# Side-chain swaps in a minibinder for a bacterial V-type ATPase F subunit

Target, the F subunit of a bacterial vacuolar H+-transporting ATPase: MDFYVIGDEHMVLGFGLVGIPGTIVSSGDQMLDEIKSVIEKNVKIIMVNERIADSVRDKIETMILKMDFPLVIEIPDRNGPLPDRKSLRELLKSSIGFSL

Starting binder, a 91-residue minibinder: MSGLSEKEKKELIEILIEKIGEIKIKIIMLILEDDSAEAKYELGKLNDELGDTMSKKDESLEIKIKKLKKIIKKLEKVYKKHKKIIKELNQ

The predicted pose of the binder on its target:
Amino acid sequence: MDFYVIGDEHMVLGFGLVGIPGTIVSSGDQMLDEIKSVIEKNVKIIMVNERIADSVRDKIETMILKMDFPLVIEIPDRNGPLPDRKSLRELLKSSIGFSL
Amino acid sequence: MSGLSEKEKKELIEILIEKIGEIKIKIIMLILEDDSAEAKYELGKLNDELGDTMSKKDESLEIKIKKLKKIIKKLEKVYKKHKKIIKELNQ
């Protein structure tokens, strides 16, 4: 319902064909700027290209930390998931286990 | 298919694309529930395949319809697989 896509041309085209609006970006910095703009539109779910988001993931998380919305979902491109990327659950398991 | 005009083929393509959008939304909702890396990858791959299918200029509408139907079948399999996985995890 309230979706927005920020990613490469292929990602934006595929979701745009089914009526989900988006913006093509080519860098993490451009993605950050666009997320800031999209937040002002009261969108609930932002889908971002995983490869572009990788360099700015911590900044994205910090930006939305205190907000109920938007939710941000990272979507891999056709080349597959980034190597060595852990899920949030896996990251929490490795951080919380015996370090506390 | 051989009985459809070019206008009717374009209308069918719009219906198929609408169906694809419905299934994509259902898969996104599963991803919000379980954050499955495999579901994200499968959605992204099929989203790119849709873009490739619709951006080809020298392909007949009949071929595009066949490809769109195949994308729908793949998306339905993705949805059913991950819905079942989530159901089993909640048991």

The target site is largely hydrophobic. It spans a helix carrying Met11, Gly14, Phe15, Leu17 and Val18, strands carrying Phe3, Ile45, Met47, Leu71, Ile73 and Ile75, and a loop containing Arg78. The binder's first two helices lie against it.

All structures and outcomes here are computed, and none is measured. Each design is compared with the parent sequence, meaning the best so far.

## N47K

Does N47K give the binder better affinity than the parent sequence has?

Prediction: No, much poorer affinity. The binder's Asn47, in helix 2, hydrogen-bonds to the backbone of target Met11 and Phe15 and rests against Gly14 and Phe15. With lysine, no reliable pose emerges. A long, charged side chain probably cannot replace the compact amide here.

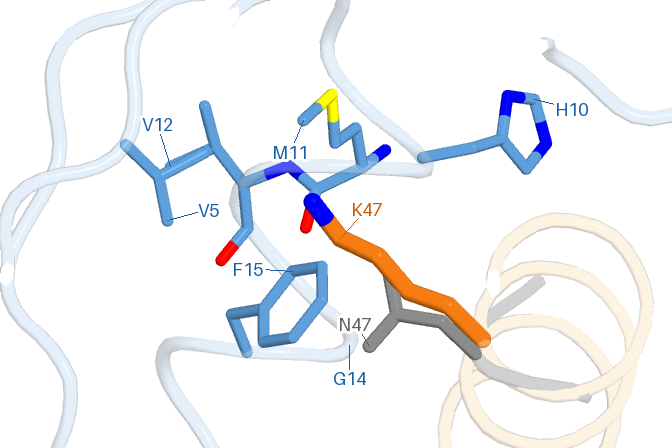
N47K laid onto the parent's pose near target Met11, Gly14 and Phe15, with the old side chain gray, the new one orange and target residues blue. Each close-up shows one of several predicted models, with close polar atoms joined by dashes; some don't hold up in repeat predictions, and the text doesn't count them.

## L50V

Does L50V reduce the binder's affinity for the target?

Prediction: Yes, affinity seems to fall sharply. Leu50, in binder helix 2, packs against target Gly14 and Leu17. Valine only grazes Leu17 and is probably too short for this surface.

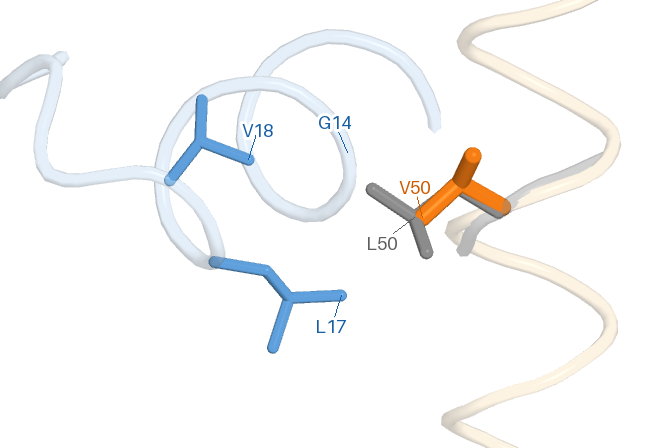
L50V beside target Gly14, Leu17 and Val18.

## I31T

Could you help me understand how I31T affects recognition of the target?

Prediction: Recognition suffers badly. Ile31, in binder helix 1, sits against target Ile73, which threonine hardly reaches. Binder Leu50 also leaves target Gly14. A smaller, more polar residue seems a poor partner for the hydrophobic strand.

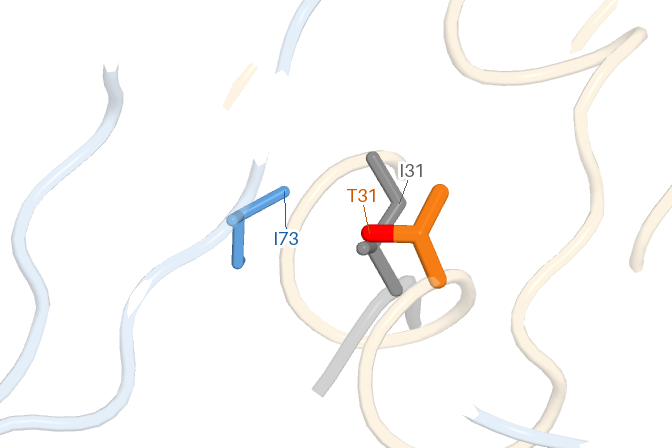
I31T beside target Ile73.

## D52T

True or false: D52T weakens binding.

Prediction: True, binding weakens. The salt bridge from Asp52, in binder helix 2, to target Arg78 gives way to a hydrogen bond from neutral threonine. Binder Asp48 also loses its bond to Arg78's backbone and lies near the target's like-charged Asp8. Poorer charge pairing may explain the drop.

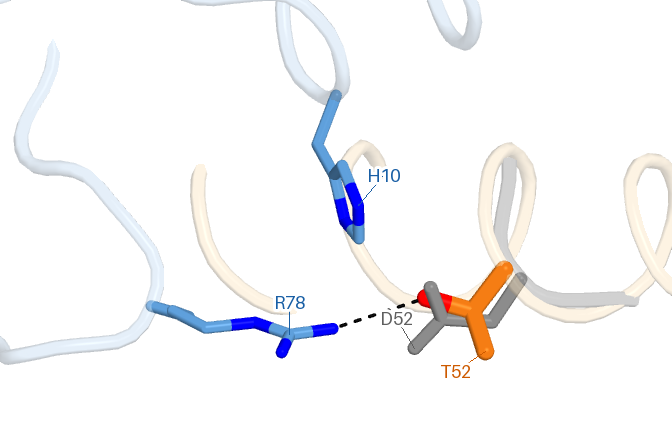
D52T with target His10 and Arg78.

## K40E

Does K40E improve on the parent sequence's affinity?

Prediction: No, affinity is far poorer. Lys40, in binder helix 2, lies along target Ile73, Ile75 and Pro76. The glutamate design has no dependable pose, perhaps because it offers less hydrocarbon for packing and brings negative charge near target Glu74.

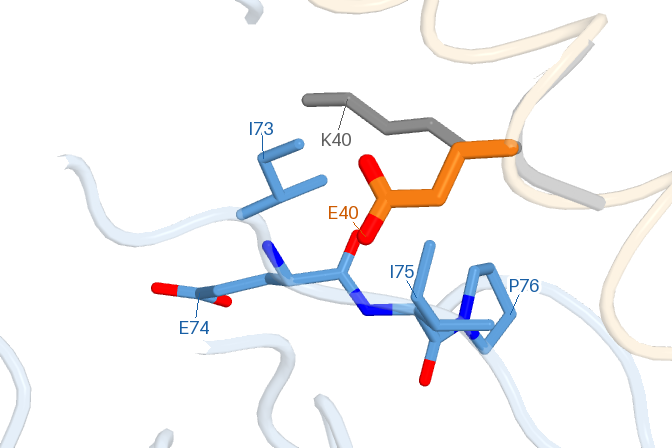
K40E laid onto the parent's pose by target Ile73, Glu74, Ile75 and Pro76.

## I20V

Does I20V lower affinity?

Prediction: Yes, affinity seems to decrease. Ile20, in binder helix 1, only brushes target Val18. Valine packs against it, while binder Ile17 loses that contact. This exchange does not clearly explain the decline.

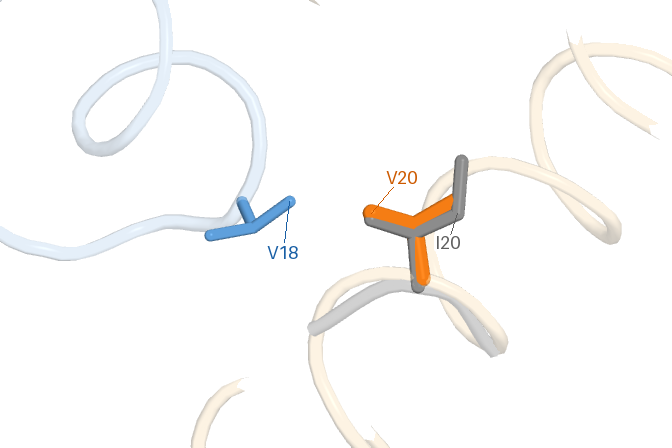
I20V beside target Val18.

## I17M

What does I17M do to recognition of the target?

Prediction: Recognition looks essentially the same. In binder helix 1, Ile17 contacts target Val18, whereas methionine contacts target Leu17. Binder Leu50 slips off target Gly14. One hydrophobic contact apparently stands in for another, and the parent sequence stays.

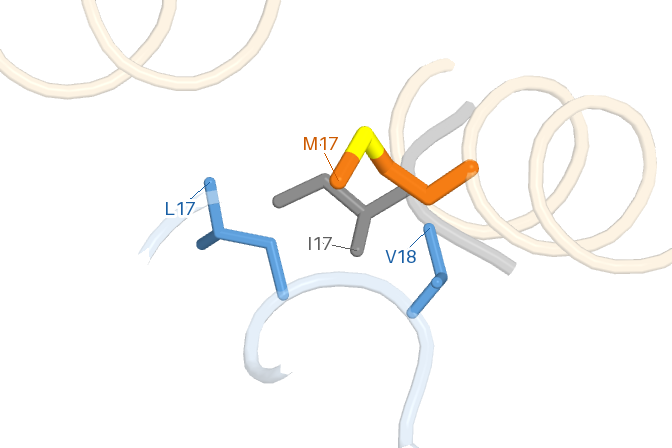
I17M with target Leu17 and Val18.

## D48H

True or false: D48H makes this a weaker binder.

Prediction: True, much weaker. Asp48, in binder helix 2, engages target Arg78 through packing, a salt bridge and a hydrogen bond to its backbone. Histidine packs against target His10 instead. Losing all hold on Arg78 is a plausible cause.

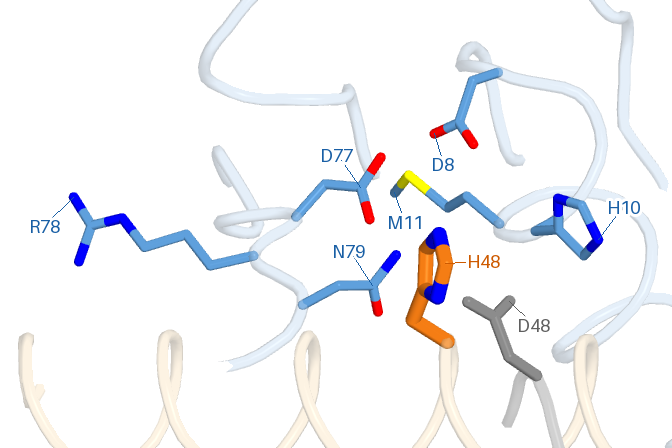
D48H near target Asp8, His10 and Arg78.

## D34E

Does D34E bring better affinity than the parent sequence has?

Prediction: No, poorer affinity. Asp34, in binder helix 1, forms a salt bridge with target Arg89. Glutamate keeps the charge but makes no lasting contact, and binder Ile25 comes off target Phe3. Either loss could contribute.

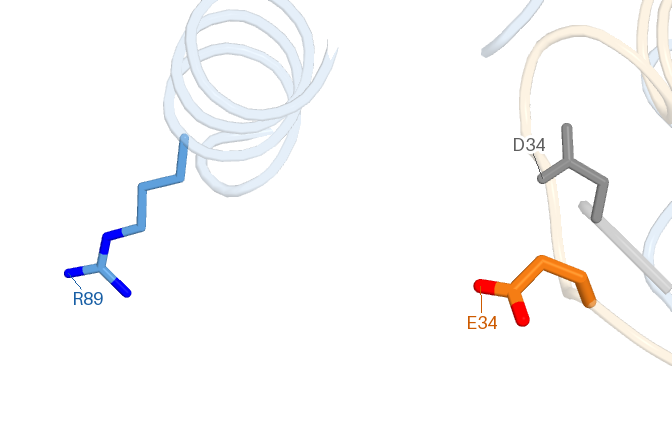
D34E with target Arg89.

## N47A/L50Y

Does N47A/L50Y reduce affinity?

Prediction: Yes, affinity seems to drop steeply, and the pose becomes uncertain. Alanine cannot make binder Asn47's hydrogen bonds to the target backbone, while tyrosine adds bulk where binder Leu50 meets target Gly14 and Leu17. Neither swap can be blamed alone.

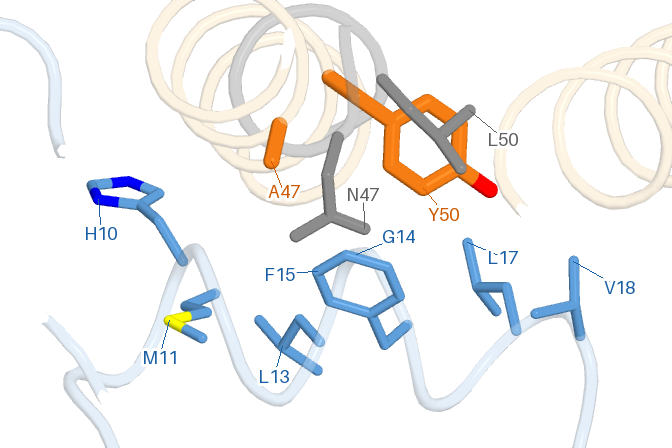
N47A/L50Y near target Met11, Gly14, Phe15 and Leu17.

## G44M

How does G44M affect recognition?

Prediction: Recognition improves. Gly44, in binder helix 2, scarcely meets target Ile75 and Pro76. Methionine reaches target Met11, Phe15 and Ile75, and binder Lys40 gains a hydrogen bond to target Glu74's backbone. These gains seem to outweigh the packing lost by binder Ile31, Tyr41 and Leu50. This design becomes the parent sequence.

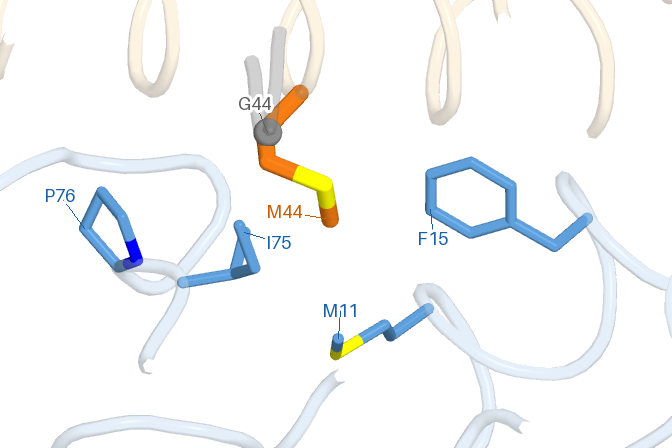
G44M among target Met11, Phe15, Ile75 and Pro76.

## K24M

True or false: K24M weakens binding.

Prediction: True, and by a lot. Lys24, in binder helix 1, hydrogen-bonds to target Gly14's backbone and packs against Phe15 and Val18. Methionine cannot donate that bond, but with no trustworthy pose for this design, the cause stays unclear.

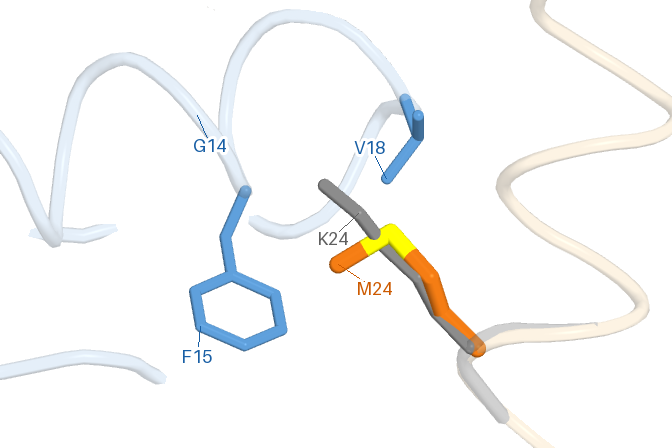
K24M laid onto the parent's pose by target Gly14, Phe15 and Val18.

## I20N/G51R

Does I20N/G51R give better affinity than the parent sequence has?

Prediction: No, far poorer affinity, with no convincing pose. Binder Ile20, now packed against target Val18, turns polar. Gly51, in binder helix 2 and just touching target Leu13 and Leu17, turns large and charged. Either change could be responsible.

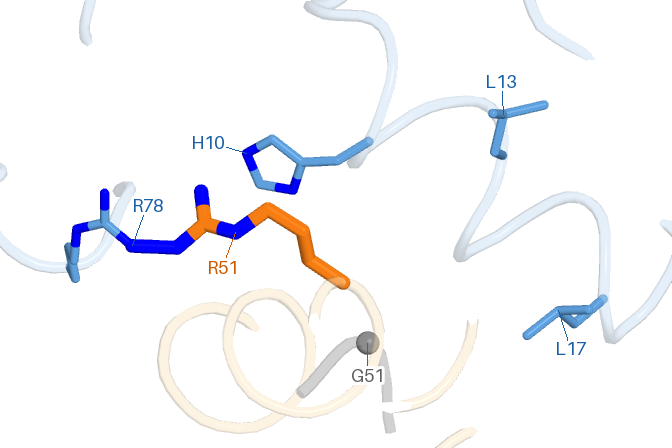
G51R near target His10, Leu13, Leu17 and Arg78.

## D48L

Does D48L cost the binder affinity?

Prediction: No, affinity seems steady. Leucine gives up binder Asp48's salt bridge but, unlike histidine, still packs against target Arg78 as well as His10, which may compensate. Binder Tyr41 regains target Pro76, and binder Met44 trades target Phe15 for Asp77. The parent sequence is unchanged.

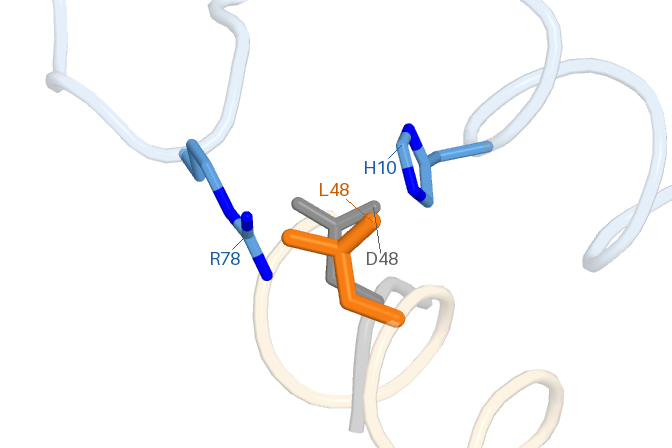
D48L with target His10 and Arg78.

## K24M/D48L

Could you explain the effect of K24M/D48L on recognition?

Prediction: Recognition improves. Binder Met24 keeps the packing on target Phe15 and Val18 without lysine's hydrogen bond. Binder Leu48 rests against target His10 and Arg78, and binder Met44 leaves target Phe15. Neither swap helps alone, so the gain appears to need both, though the contacts do not show why. This design is the new parent sequence.

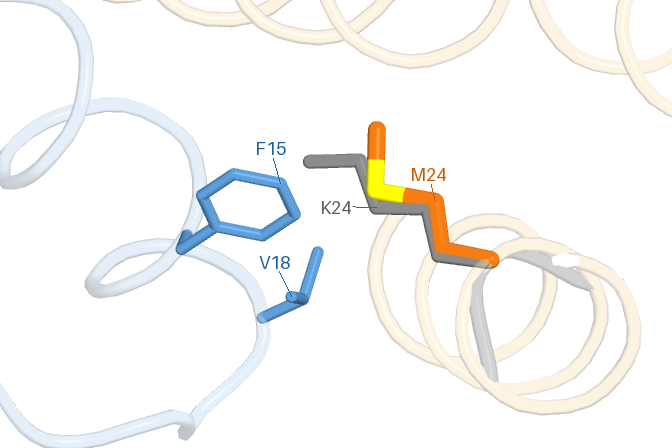
K24M beside target Phe15 and Val18, with the old binder laid onto the new pose.

## D58E

True or false: D58E makes binding weaker.

Prediction: False; binding barely shifts. Position 58 lies in a binder loop, where neither aspartate nor glutamate keeps contact with the target. The swap is not carried forward.

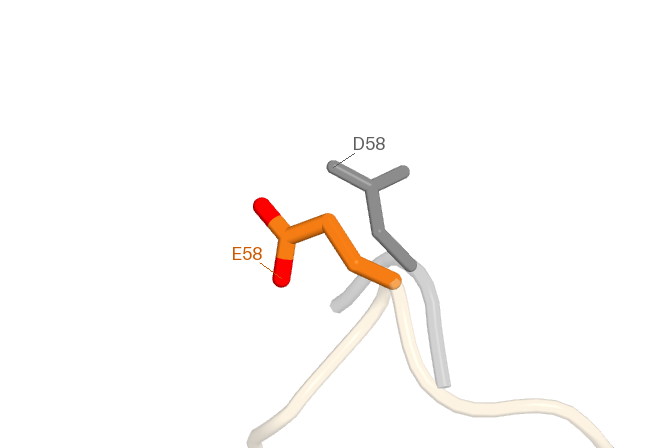
D58E with the old binder laid onto the new pose and no target residue close enough to draw.

## M44G

Does M44G give better affinity than the parent sequence has?

Prediction: Yes, better affinity. Restoring glycine removes binder Met44's packing on target Met11 and Ile75, leaving only a light touch on Ile75 and Pro76. The pose shifts: binder Lys40 exchanges its bond to target Glu74 for packing on Ile73, and binder Leu50 returns to target Gly14. Methionine helped earlier, so the preference here seems to depend on Met24 and Leu48. This design becomes the parent sequence.

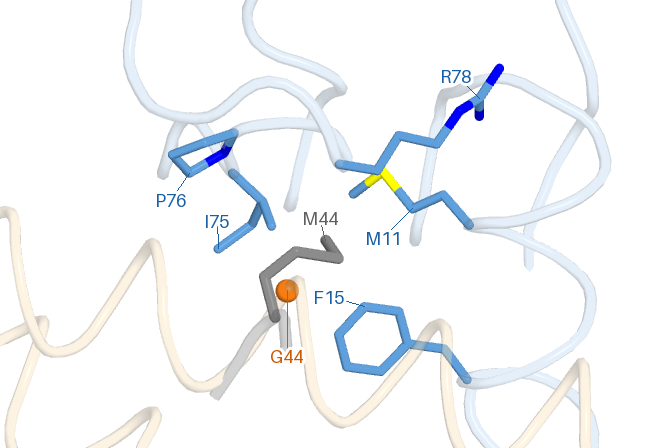
M44G near target Met11, Phe15, Ile75 and Pro76.

## G51E

Does G51E reduce affinity?

Prediction: Yes, affinity seems to fall heavily, and no reliable pose remains. Binder Gly51 lightly touches target Leu13, Gly14 and Leu17. There may be no room for a large, charged side chain, which would also fit the I20N/G51R result.

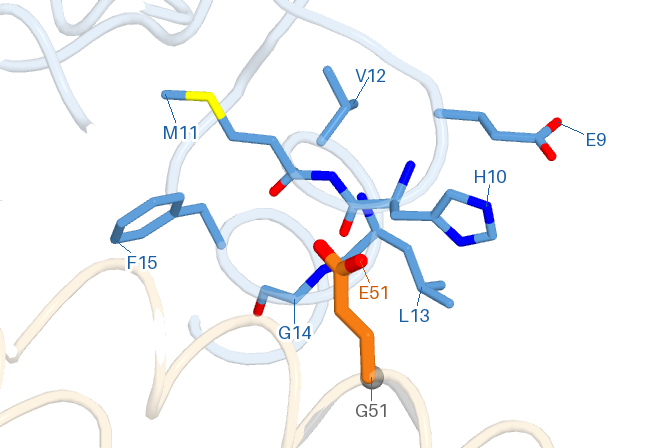
G51E laid onto the parent's pose near target His10, Leu13 and Gly14.

## The resulting design

The best design differs from the start only by K24M/D48L. It is predicted to bind far better, with a confidently modelled interface.

Final sequence: MSGLSEKEKKELIEILIEKIGEIMIKIIMLILEDDSAEAKYELGKLNLELGDTMSKKDESLEIKIKKLKKIIKKLEKVYKKHKKIIKELNQ

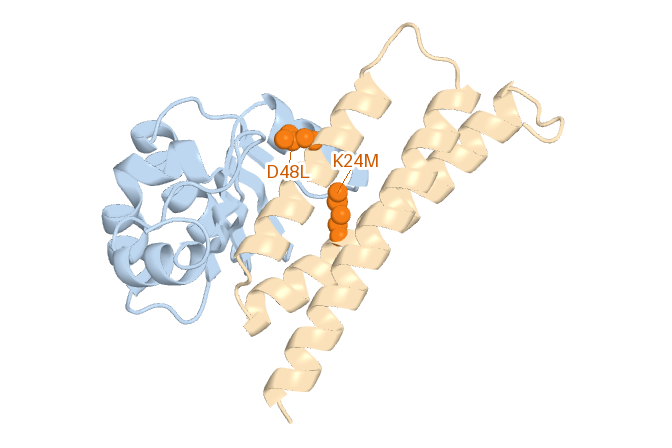
The whole final complex, with the target pale blue, the binder pale orange and the side chains that differ from the start as orange spheres.

## What this target wants

The predictions favor a broad hydrophobic face. On binder helix 1, Ile25, Ile28, Ile31 and Leu32 cover the target's strands, while Ile17 and Met24 meet its helix. On helix 2, Leu43, Leu50 and Met54 pack against that same target helix, and Lys40 and Tyr41 cover the stretch from target Ile73 to Pro81. Binder Asn47 supplies a compact amide for hydrogen bonds to the target backbone.

Met24 and Leu48 are favored as a pair, and alongside them glycine is preferred to methionine at binder position 44. Keeping the binder's Ile20, Asp34, Gly51 and Asp52 is also favored over the alternatives tried.

The predictions argue against shortening binder Ile31 or Leu50, reversing the charge at 40, putting histidine at 48, or placing large charged side chains at 47 or 51.